Designing a minibinder against a mannose-6-phosphate isomerase-like protein

The target was a mannose-6-phosphate isomerase-like protein of the cupin superfamily, from Chryseobacterium.

Target sequence, possibly one domain of the protein: MLEIVNAKQLLENSLEDQMMNQKVVFLTGDDDNSFFIIELHKDQTLPGHYHKEKIEIYYILEGEAEIITAQFEDGKMMDRFVQSVKKGDTFSITPYKVHQITNTGTEVLQILAIAPKSHSAEDRYFVSLHNEE

Starting sequence of the 93-residue binder: GKNTFDFVVTIEFPDGKTKEVTLEVNIFLDEDDEVEDVVVVLPPDGNVNFELDPPKVDDDGELEITLNVTAVDGDETVTKTVTLKIPLSDLKN

Modelled complex:
């Protein structure tokens, strides 16, 4: 028998993370291949961070955002880019790519994320990206 | 030139428990001995996050680094702001 979950119901019944002030809700999967929903309200930011192993895949389900990326090498951030993303956009985040996402729209931002569970635990390195630069 | 050091922030929760947070601070100087970049890294800890205000150099030649560190213990969330002032003369290039 499949264990079937509904993302909307899980989001509605979830509390915001106290540290991050956003919702990150596990949907399904195992340690290596997990689906999460990330929900950011207007002006909320997923803080800049990187992972050392394996990729993440993001798919923008609703809303629009600004993403700041940089390649992290030997303590330094290289190749900084600012890009806008919107509903239907999808992209991969590779190892050592710092990423920060801010909801720049007027509606809720919802992102489907496919990542190892380690990326929200022992393989997540928060790094300073100045939001006001 | 690159200057790297660890900085420890101690966070005290209302119940008297404390948590030490270690942040790696990387300071890059250019050829003119001016600050090119400041990069702060937090190693994995599921109950800690931080933000860095834009670094600035004051009129006395000191680099000002302001860190806003947030930690969670159970239902308690504490944010502590710490400011480091580092004379540029103390940095190697």
């Amino acid at each position: 028998m499949l264990e079937i979950v509904n993302a909307k119901q899980l989001l509605e019944n979830s509390l915001e993370d106290q540290m991050m002030n956003q919702k990150v809700v596990f949907l399904t999967g195992d340690d290596d291949n997990s689906f999460f929903i990330i929900e950011l309200h207007k002006d909320q930011t997923l803080p800049g961070h990187y992972h050392k192993e394996k990729i993440e895949i993001y798919y923008i389900l609703e809303g629009e955002a600004e993403i700041i990326t940089a390649q992290f090498e030997d303590g330094k951030m290289m190749d900084r880019f600012v890009q806008s993303v919107k509903k239907g956009d999808t992209f991969s985040i590779t190892p050592y790519k710092v990423h920060q996402i801010t909801n720049t729209g007027t509606e809720v931002l919802q992102i489907l994320a496919i990542a190892p569970k380690s990326h929200s635990a022992e393989d997540r390195y928060f790094v300073s990206l100045h939001n006001e630069e | 030139g690159k200057n790297t050091f660890d900085f420890v922030v101690t966070i005290e929760f209302p119940d008297g428990k404390t948590k030490e947070v270690t942040l790696e601070v990387n300071i890059f100087l250019d050829e003119d001995d001016e600050v090119e970049d400041v990069v702060v890294v937090l190693p994995p800890d599921g109950n800690v996050n931080f933000e860095l205000d834009p670094p600035k150099v004051d009129d006395d030649g000191e680099l000002e680094i302001t860190l806003n560190v947030t930690a969670v213990d159970g239902d308690e969330t504490v944010t502590k702001t710490v400011t480091l002032k580092i004379p540029l003369s103390d940095l190697k290039n």

The site consisted mostly of loops. It took in the target's stretch from Ala121 to His130, a turn and its flanking strands from Phe72 to Met77, and a patch formed by Gln18, Met19 and Met20. All structures and binding changes described here were computed, not measured.

In the starting design, the binder's third strand ran alongside the target, with backbone hydrogen bonds joining binder Val40 to target Ser128 and binder Leu42 to target Phe126. Binder Val41 and Phe50 added nonpolar packing around this pairing, and binder Glu36 formed a salt bridge with target Lys76.

In the first candidate, L42I, predicted recognition of the target was far poorer than in the starting design. Binder Leu42 had both hydrogen-bonded to target Phe126 and rested against it, whereas the isoleucine variant could not be placed reliably. Branching closer to the backbone may have disturbed the pairing. The starting design was kept.

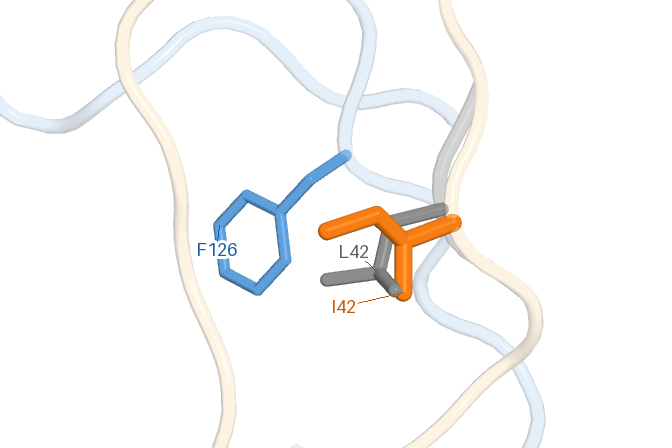
L42I beside target Phe126, with the old side chain in gray, the new one in orange and the target in blue. Dashes in these pictures mark polar contacts in a single prediction; a bond that most other predictions lack is treated as absent in the text.

F7V and T70F were evaluated together, and the predicted effect on binding was strongly favorable. Binder position 7 had no lasting contact with the target before or after, and Phe70 gave up the faint contact of Thr70 with target Met19. Elsewhere, binder Pro43 settled against target Tyr125. These contacts hardly explained so large a gain, and neither mutation could be credited alone. This candidate became the best design so far.

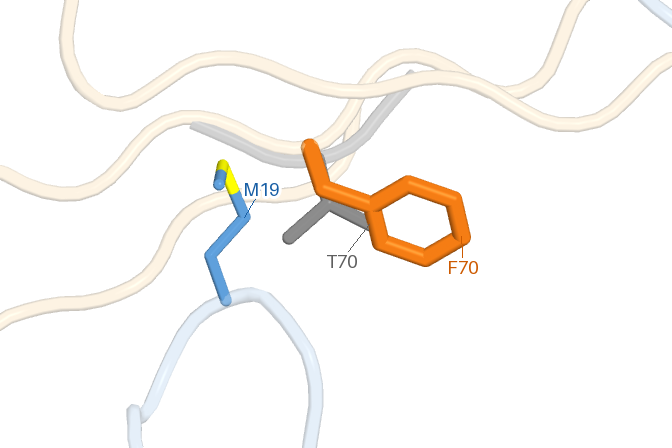
T70F, shown with target Met19.

When V41I and P44V were applied to the binder, binding was predicted to fall sharply. Binder Val41 had nestled among target Phe72, Tyr125 and Val127, while Pro44 had lain against target Glu122, Arg124 and Tyr125. No dependable model of the new complex emerged. Crowding at position 41 or loss of proline's rigidity could have been responsible, and both mutations were dropped.

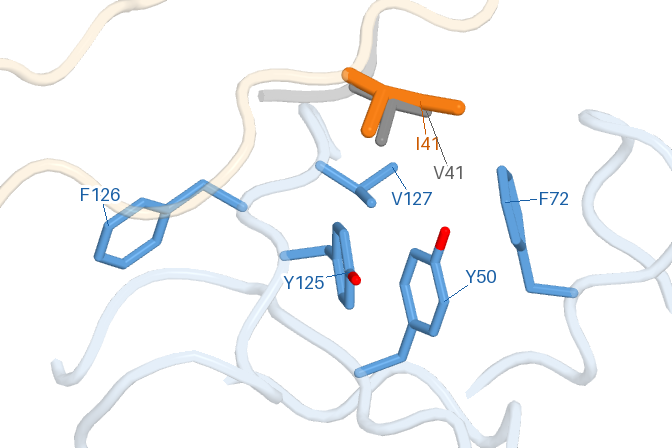
V41I among target Tyr50, Phe72, Tyr125, Phe126 and Val127.

When N26F, V48A and F70T were introduced into the best design so far, modelled binding improved. Binder Phe26 lay against target Gly75, as the asparagine had. Ala48, like the valine, only grazed target Met19 and Phe126, and the restored Thr70 brushed Met19 again. An aromatic ring may cover the exposed backbone of a glycine well, but its contribution was not isolated. All three mutations were carried forward.

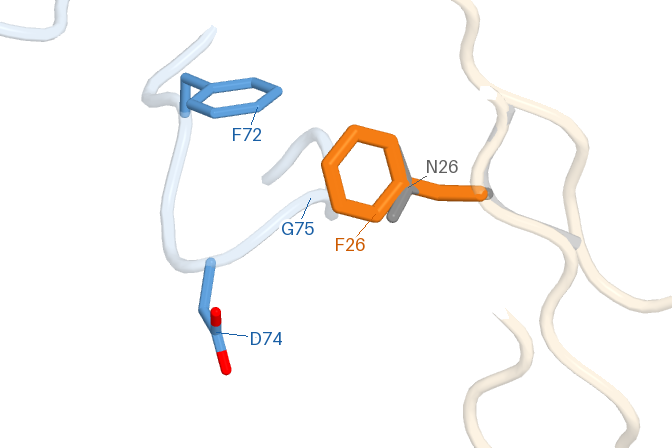
N26F beside target Phe72, Asp74 and Gly75.

In the candidate carrying K2I and P43K, predicted recognition was poorer than in the best design so far. Binder Ile2 lost the lysine's hydrogen bond to the backbone of target Asp74, and Lys43 lost the proline's packing against target Tyr125. Binder Phe26 gained contact with Asp74, while Pro55 left target His130. Any of these losses could have mattered, and the pair was not kept.

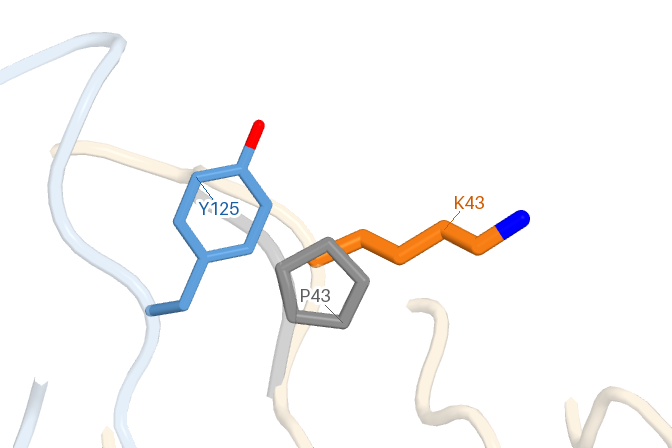
P43K, shown with target Tyr125.

L52Y, T70I and D75Q were assessed together, and the prediction was unfavorable. Binder Tyr52 kept the leucine's contact with target Ser128 and added packing and a hydrogen bond with target His130, although binder Pro55 lost that histidine. Ile70 no longer brushed target Met19, and Gln75 preserved the backbone hydrogen bond to target Gln18. The contacts gave no clear cause, and the candidate was set aside despite its added hydrogen bond.

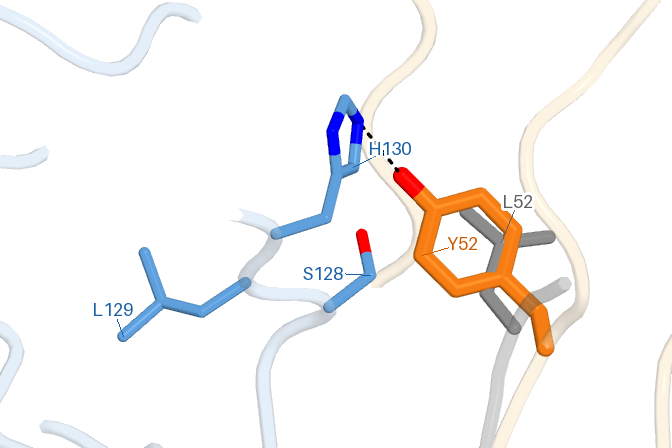
L52Y beside target Ser128, Leu129 and His130.

With D37R applied to the binder, binding was expected to drop steeply. Binder Asp37 had skimmed target Met77 and His130, and arginine skimmed only Met77. Binder Val39 reached target Phe72, but binder Glu36 lost its salt bridge to target Lys76, and Pro55 lost His130. A positive charge next to Glu36 may have unsettled that ion pair. Asp37 stayed.

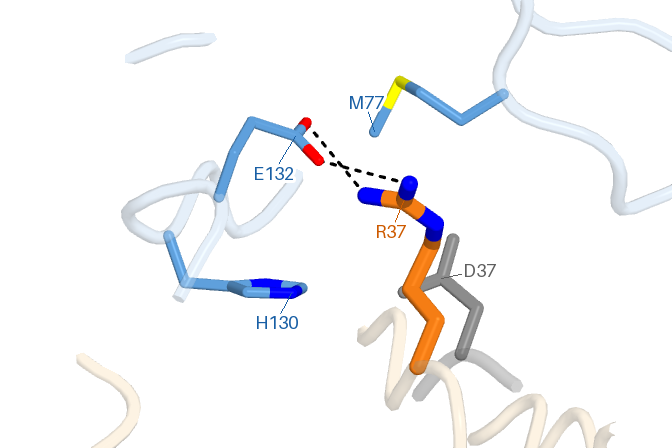
D37R with target Met77, His130 and Glu132.

When D37V was introduced instead, predicted binding was greatly weakened. Binder Val37 packed against target Leu129 and His130, and other gains included a backbone hydrogen bond from binder Val38 to His130. Yet the Glu36 salt bridge vanished again, as did a hydrogen bond between binder Val40 and target Ser128. Since a neutral residue also broke the bridge, losing the aspartate was a likelier cause than adding positive charge. The mutation was discarded.

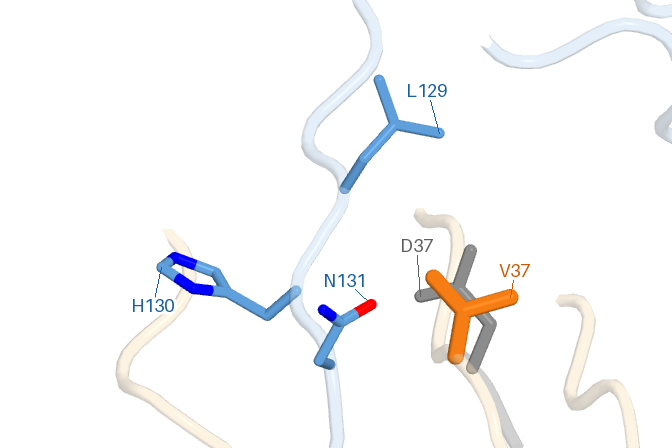
D37V with target Leu129, His130 and Asn131, the old binder superimposed on the new pose.

G74Y was evaluated for its effect on binding, and the computed verdict was neutral. Binder Gly74 sat in a loop that only just reached target Gln18, and tyrosine did no more. The large ring apparently found nothing to engage, so glycine was retained.

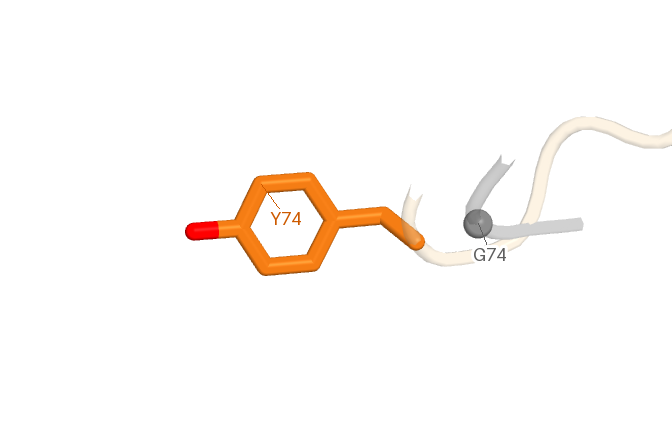
G74Y, with no target residue near enough to be drawn.

Applying V38Q to the binder was predicted to lower binding substantially. Like the valine, Gln38 in the third strand made only glancing contact with target Ser128 and His130, while binder Phe26 and Val39 gained packing against target Phe72. The contacts did not explain the loss. Valine favors extended backbone and may have helped shape the pairing strand, and it stayed in the design.

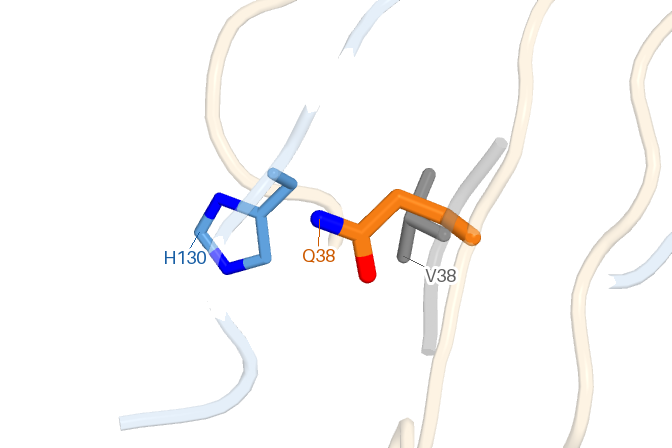
V38Q, shown with target His130.

When F50V was introduced into the best design so far, modelled binding was much weaker. From the fourth strand, binder Phe50 had spanned target Phe126, Val127 and Ser128, whereas valine held no persistent contact. Binder Val40 also lost a hydrogen bond to Ser128, although binder Phe26 gained target Phe72. Valine was probably too short to replace the ring, and it was rejected.

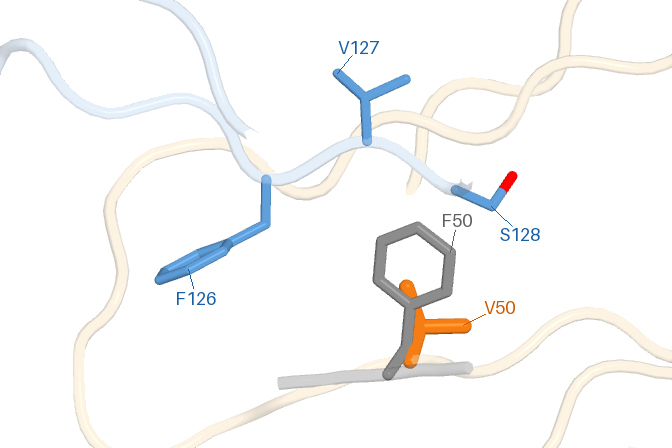
F50V beside target Phe126, Val127 and Ser128.

In the candidate with V38N and G74N, predicted recognition was far poorer than in the best design so far. Binder Val38 had only grazed target Ser128 and His130, and Gly74 had grazed target Gln18, yet the variant could not be positioned with confidence. The result resembled that of V38Q, suggesting that a polar amide suited position 38 badly, though G74N could not be excluded. Neither was kept.

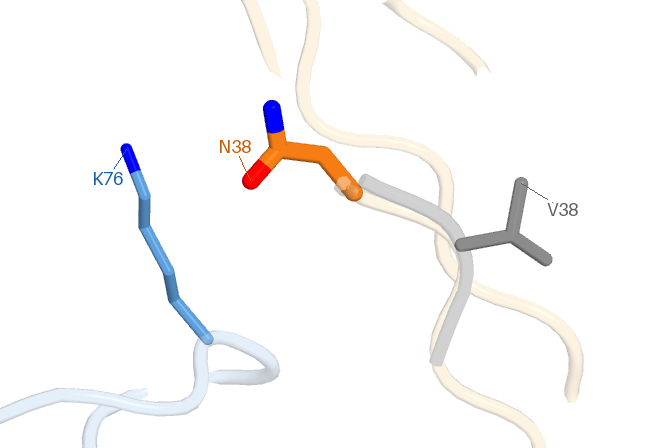
V38N with target Lys76, the variant superimposed on the earlier design's pose.

F26L, F28H and V72A were evaluated together, and the predicted effect was roughly neutral. Binder Leu26 still covered target Gly75, and His28 kept the packing against target Gly75 and Lys76 while adding a hydrogen bond to the glycine's backbone. Ala72 surrendered most of the valine's contact with target Gln18 and Met19, and binder Asn49 moved from target Met19 to Met20. Gains and losses may have cancelled, and the best design so far was unchanged.

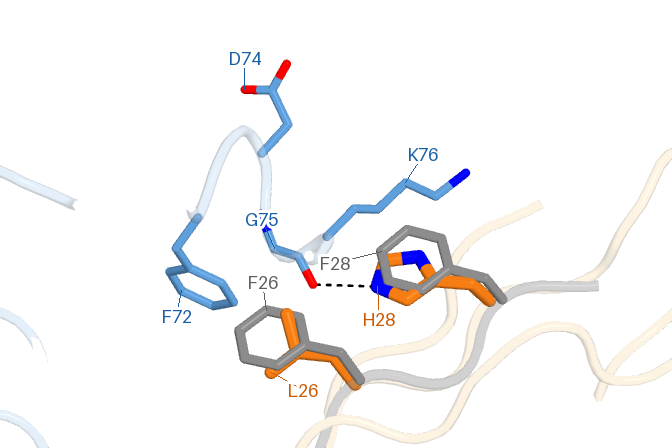
F28H and F26L beside target Phe72, Asp74, Gly75 and Lys76.

With F26H, D37H and L52Y applied, computed binding went down sharply. Binder His26 met target Phe72 and Gly75, His37 met target Lys76, and Tyr52 added packing and a backbone hydrogen bond with target His130. However, the binder shifted, and its Val40 lost its hydrogen bonding to target Ser128. The new contacts seemed a poor exchange for the central pairing, though no single mutation could be blamed. All were dropped.

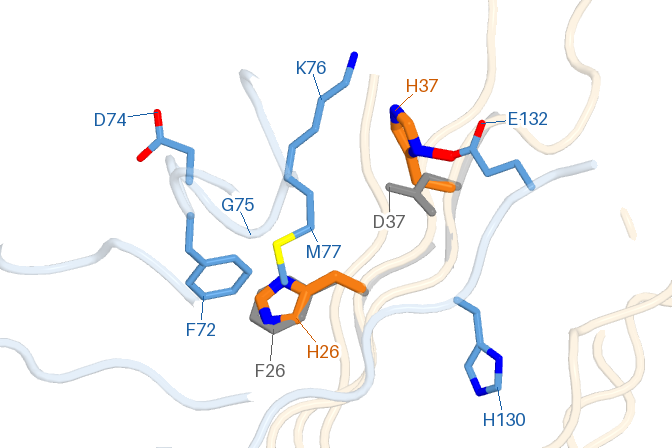
D37H and F26H with target residues including Phe72, Gly75, Lys76 and His130.

When L42W was introduced into the best design so far, predicted binding was greatly weakened. Binder Trp42 kept the backbone bond to target Phe126 and extended its packing to Val127 and Ser128. Although binder Phe26 and Pro44 also gained contacts, Val40 lost a hydrogen bond to target Ser128, Val41 lost target Val127, and Pro43 lost target Tyr125. The bulky indole seemingly displaced its neighbors, which together with L42I suggested a need for leucine's particular shape. Leu42 stayed.

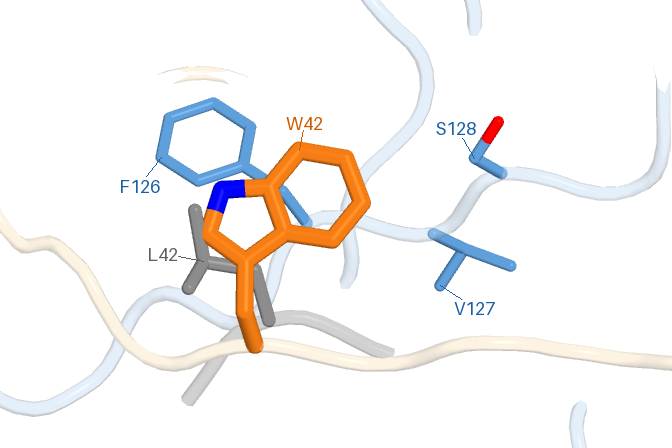
L42W beside target Phe126, Val127 and Ser128.

In the candidate combining E36N, P44T and G74R, modelled recognition was far poorer than in the best design so far. Binder Thr44 traded the proline's packing against target Glu122 and Tyr125 for contact with Ala121 and Arg124, including hydrogen bonds to the arginine. Uncharged Asn36 lost the salt bridge to target Lys76, Arg74 found no stable partner, and binder Leu42 stopped packing against target Phe126. These losses plausibly outweighed the new bonds, and the candidate was discarded.

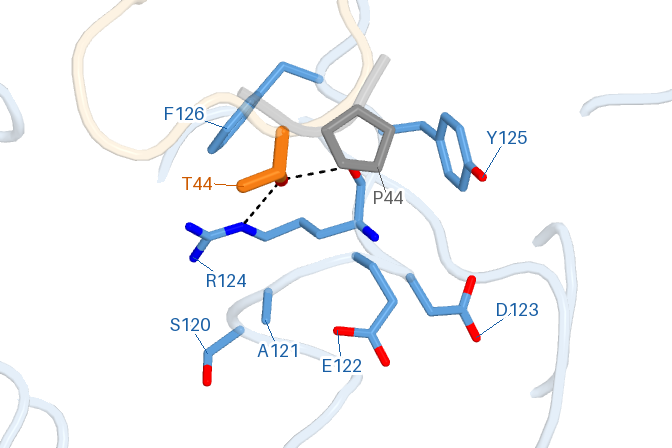
P44T beside the target stretch from Ser120 to Phe126.

N49I was evaluated for its effect on binding, and the prediction was favorable. Binder Asn49, in the fourth strand, had touched target Met19 and Phe126. Isoleucine kept both and added target Met20, although binder Pro55 lost target His130. A nonpolar side chain probably suited this methionine and phenylalanine surface better than an amide, which is costly to remove from water. This candidate became the best design so far.

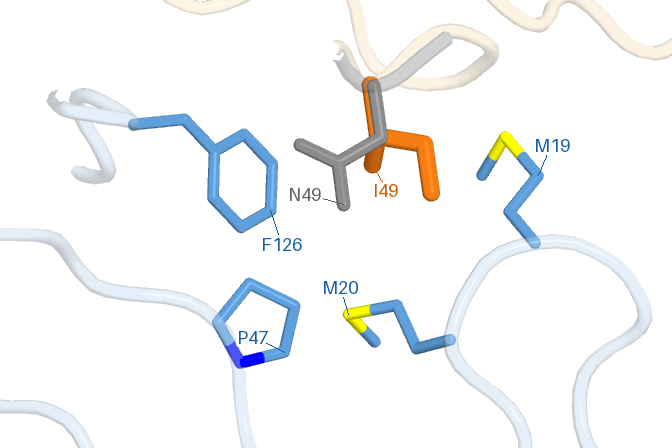
N49I among target Met19, Met20, Pro47 and Phe126.

When V41M and V72Y were applied to that design, binding was predicted to fall steeply. Binder Met41 retained target Tyr125 and Val127 but lost target Phe72, while binder Tyr72 lay against target Met19 as the valine had. The lost contact hinted that compact valine fitted position 41 better than flexible methionine, but the mutations were not tested separately. Neither was carried forward.

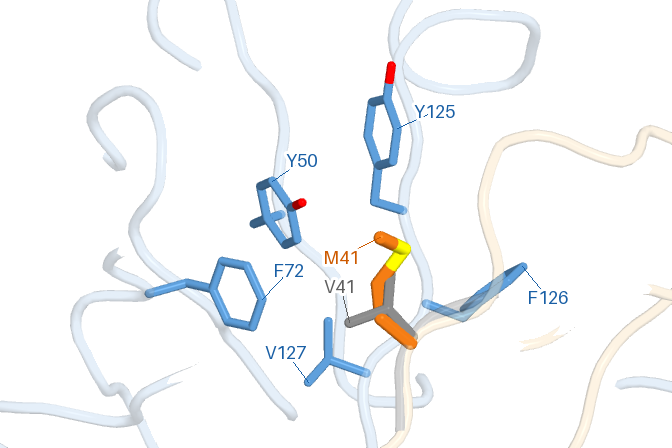
V41M among target Tyr50, Phe72, Tyr125, Phe126 and Val127.

The best design overall was the N49I candidate, which differed from the start by F7V, N26F, V48A and N49I, position 70 having returned to threonine. It was predicted to bind far better than the starting design, and its interface was modelled with confidence.

Final sequence: GKNTFDVVVTIEFPDGKTKEVTLEVFIFLDEDDEVEDVVVVLPPDGNAIFELDPPKVDDDGELEITLNVTAVDGDETVTKTVTLKIPLSDLKN

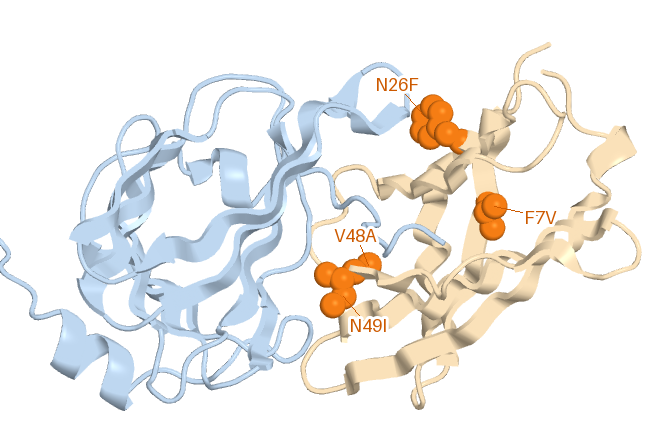
The whole final complex, with the target in pale blue, the binder in pale orange and the side chains that differ from the start as orange spheres.

The predictions favored a binder whose Val40 and Leu42 paired through the backbone with target Ser128 and Phe126, surrounded by closely fitting nonpolar side chains. Single mutations supported leucine at binder position 42, phenylalanine at 50 across target Phe126 to Ser128, and isoleucine at 49 against target Met19, Met20 and Phe126. Compact Val41 and the prolines at 43 and 44, all against target Tyr125, also appeared worth keeping, although they were changed only in combinations.

Toward the edge of the site, the favored design covered target Gly75 with binder Phe26 and Phe28 and paired binder Glu36 with target Lys76. Leucine at 26, histidine at 28 and alanine at 72 were tolerated together, as was tyrosine alone at 74. Binder Asp37 and Val38 mattered far more than their faint contacts suggested. The predictions argued against replacing that aspartate, putting a polar amide at 38, shrinking Phe50, reshaping Leu42, or accepting extra contacts at the expense of the salt bridge or the backbone pairing.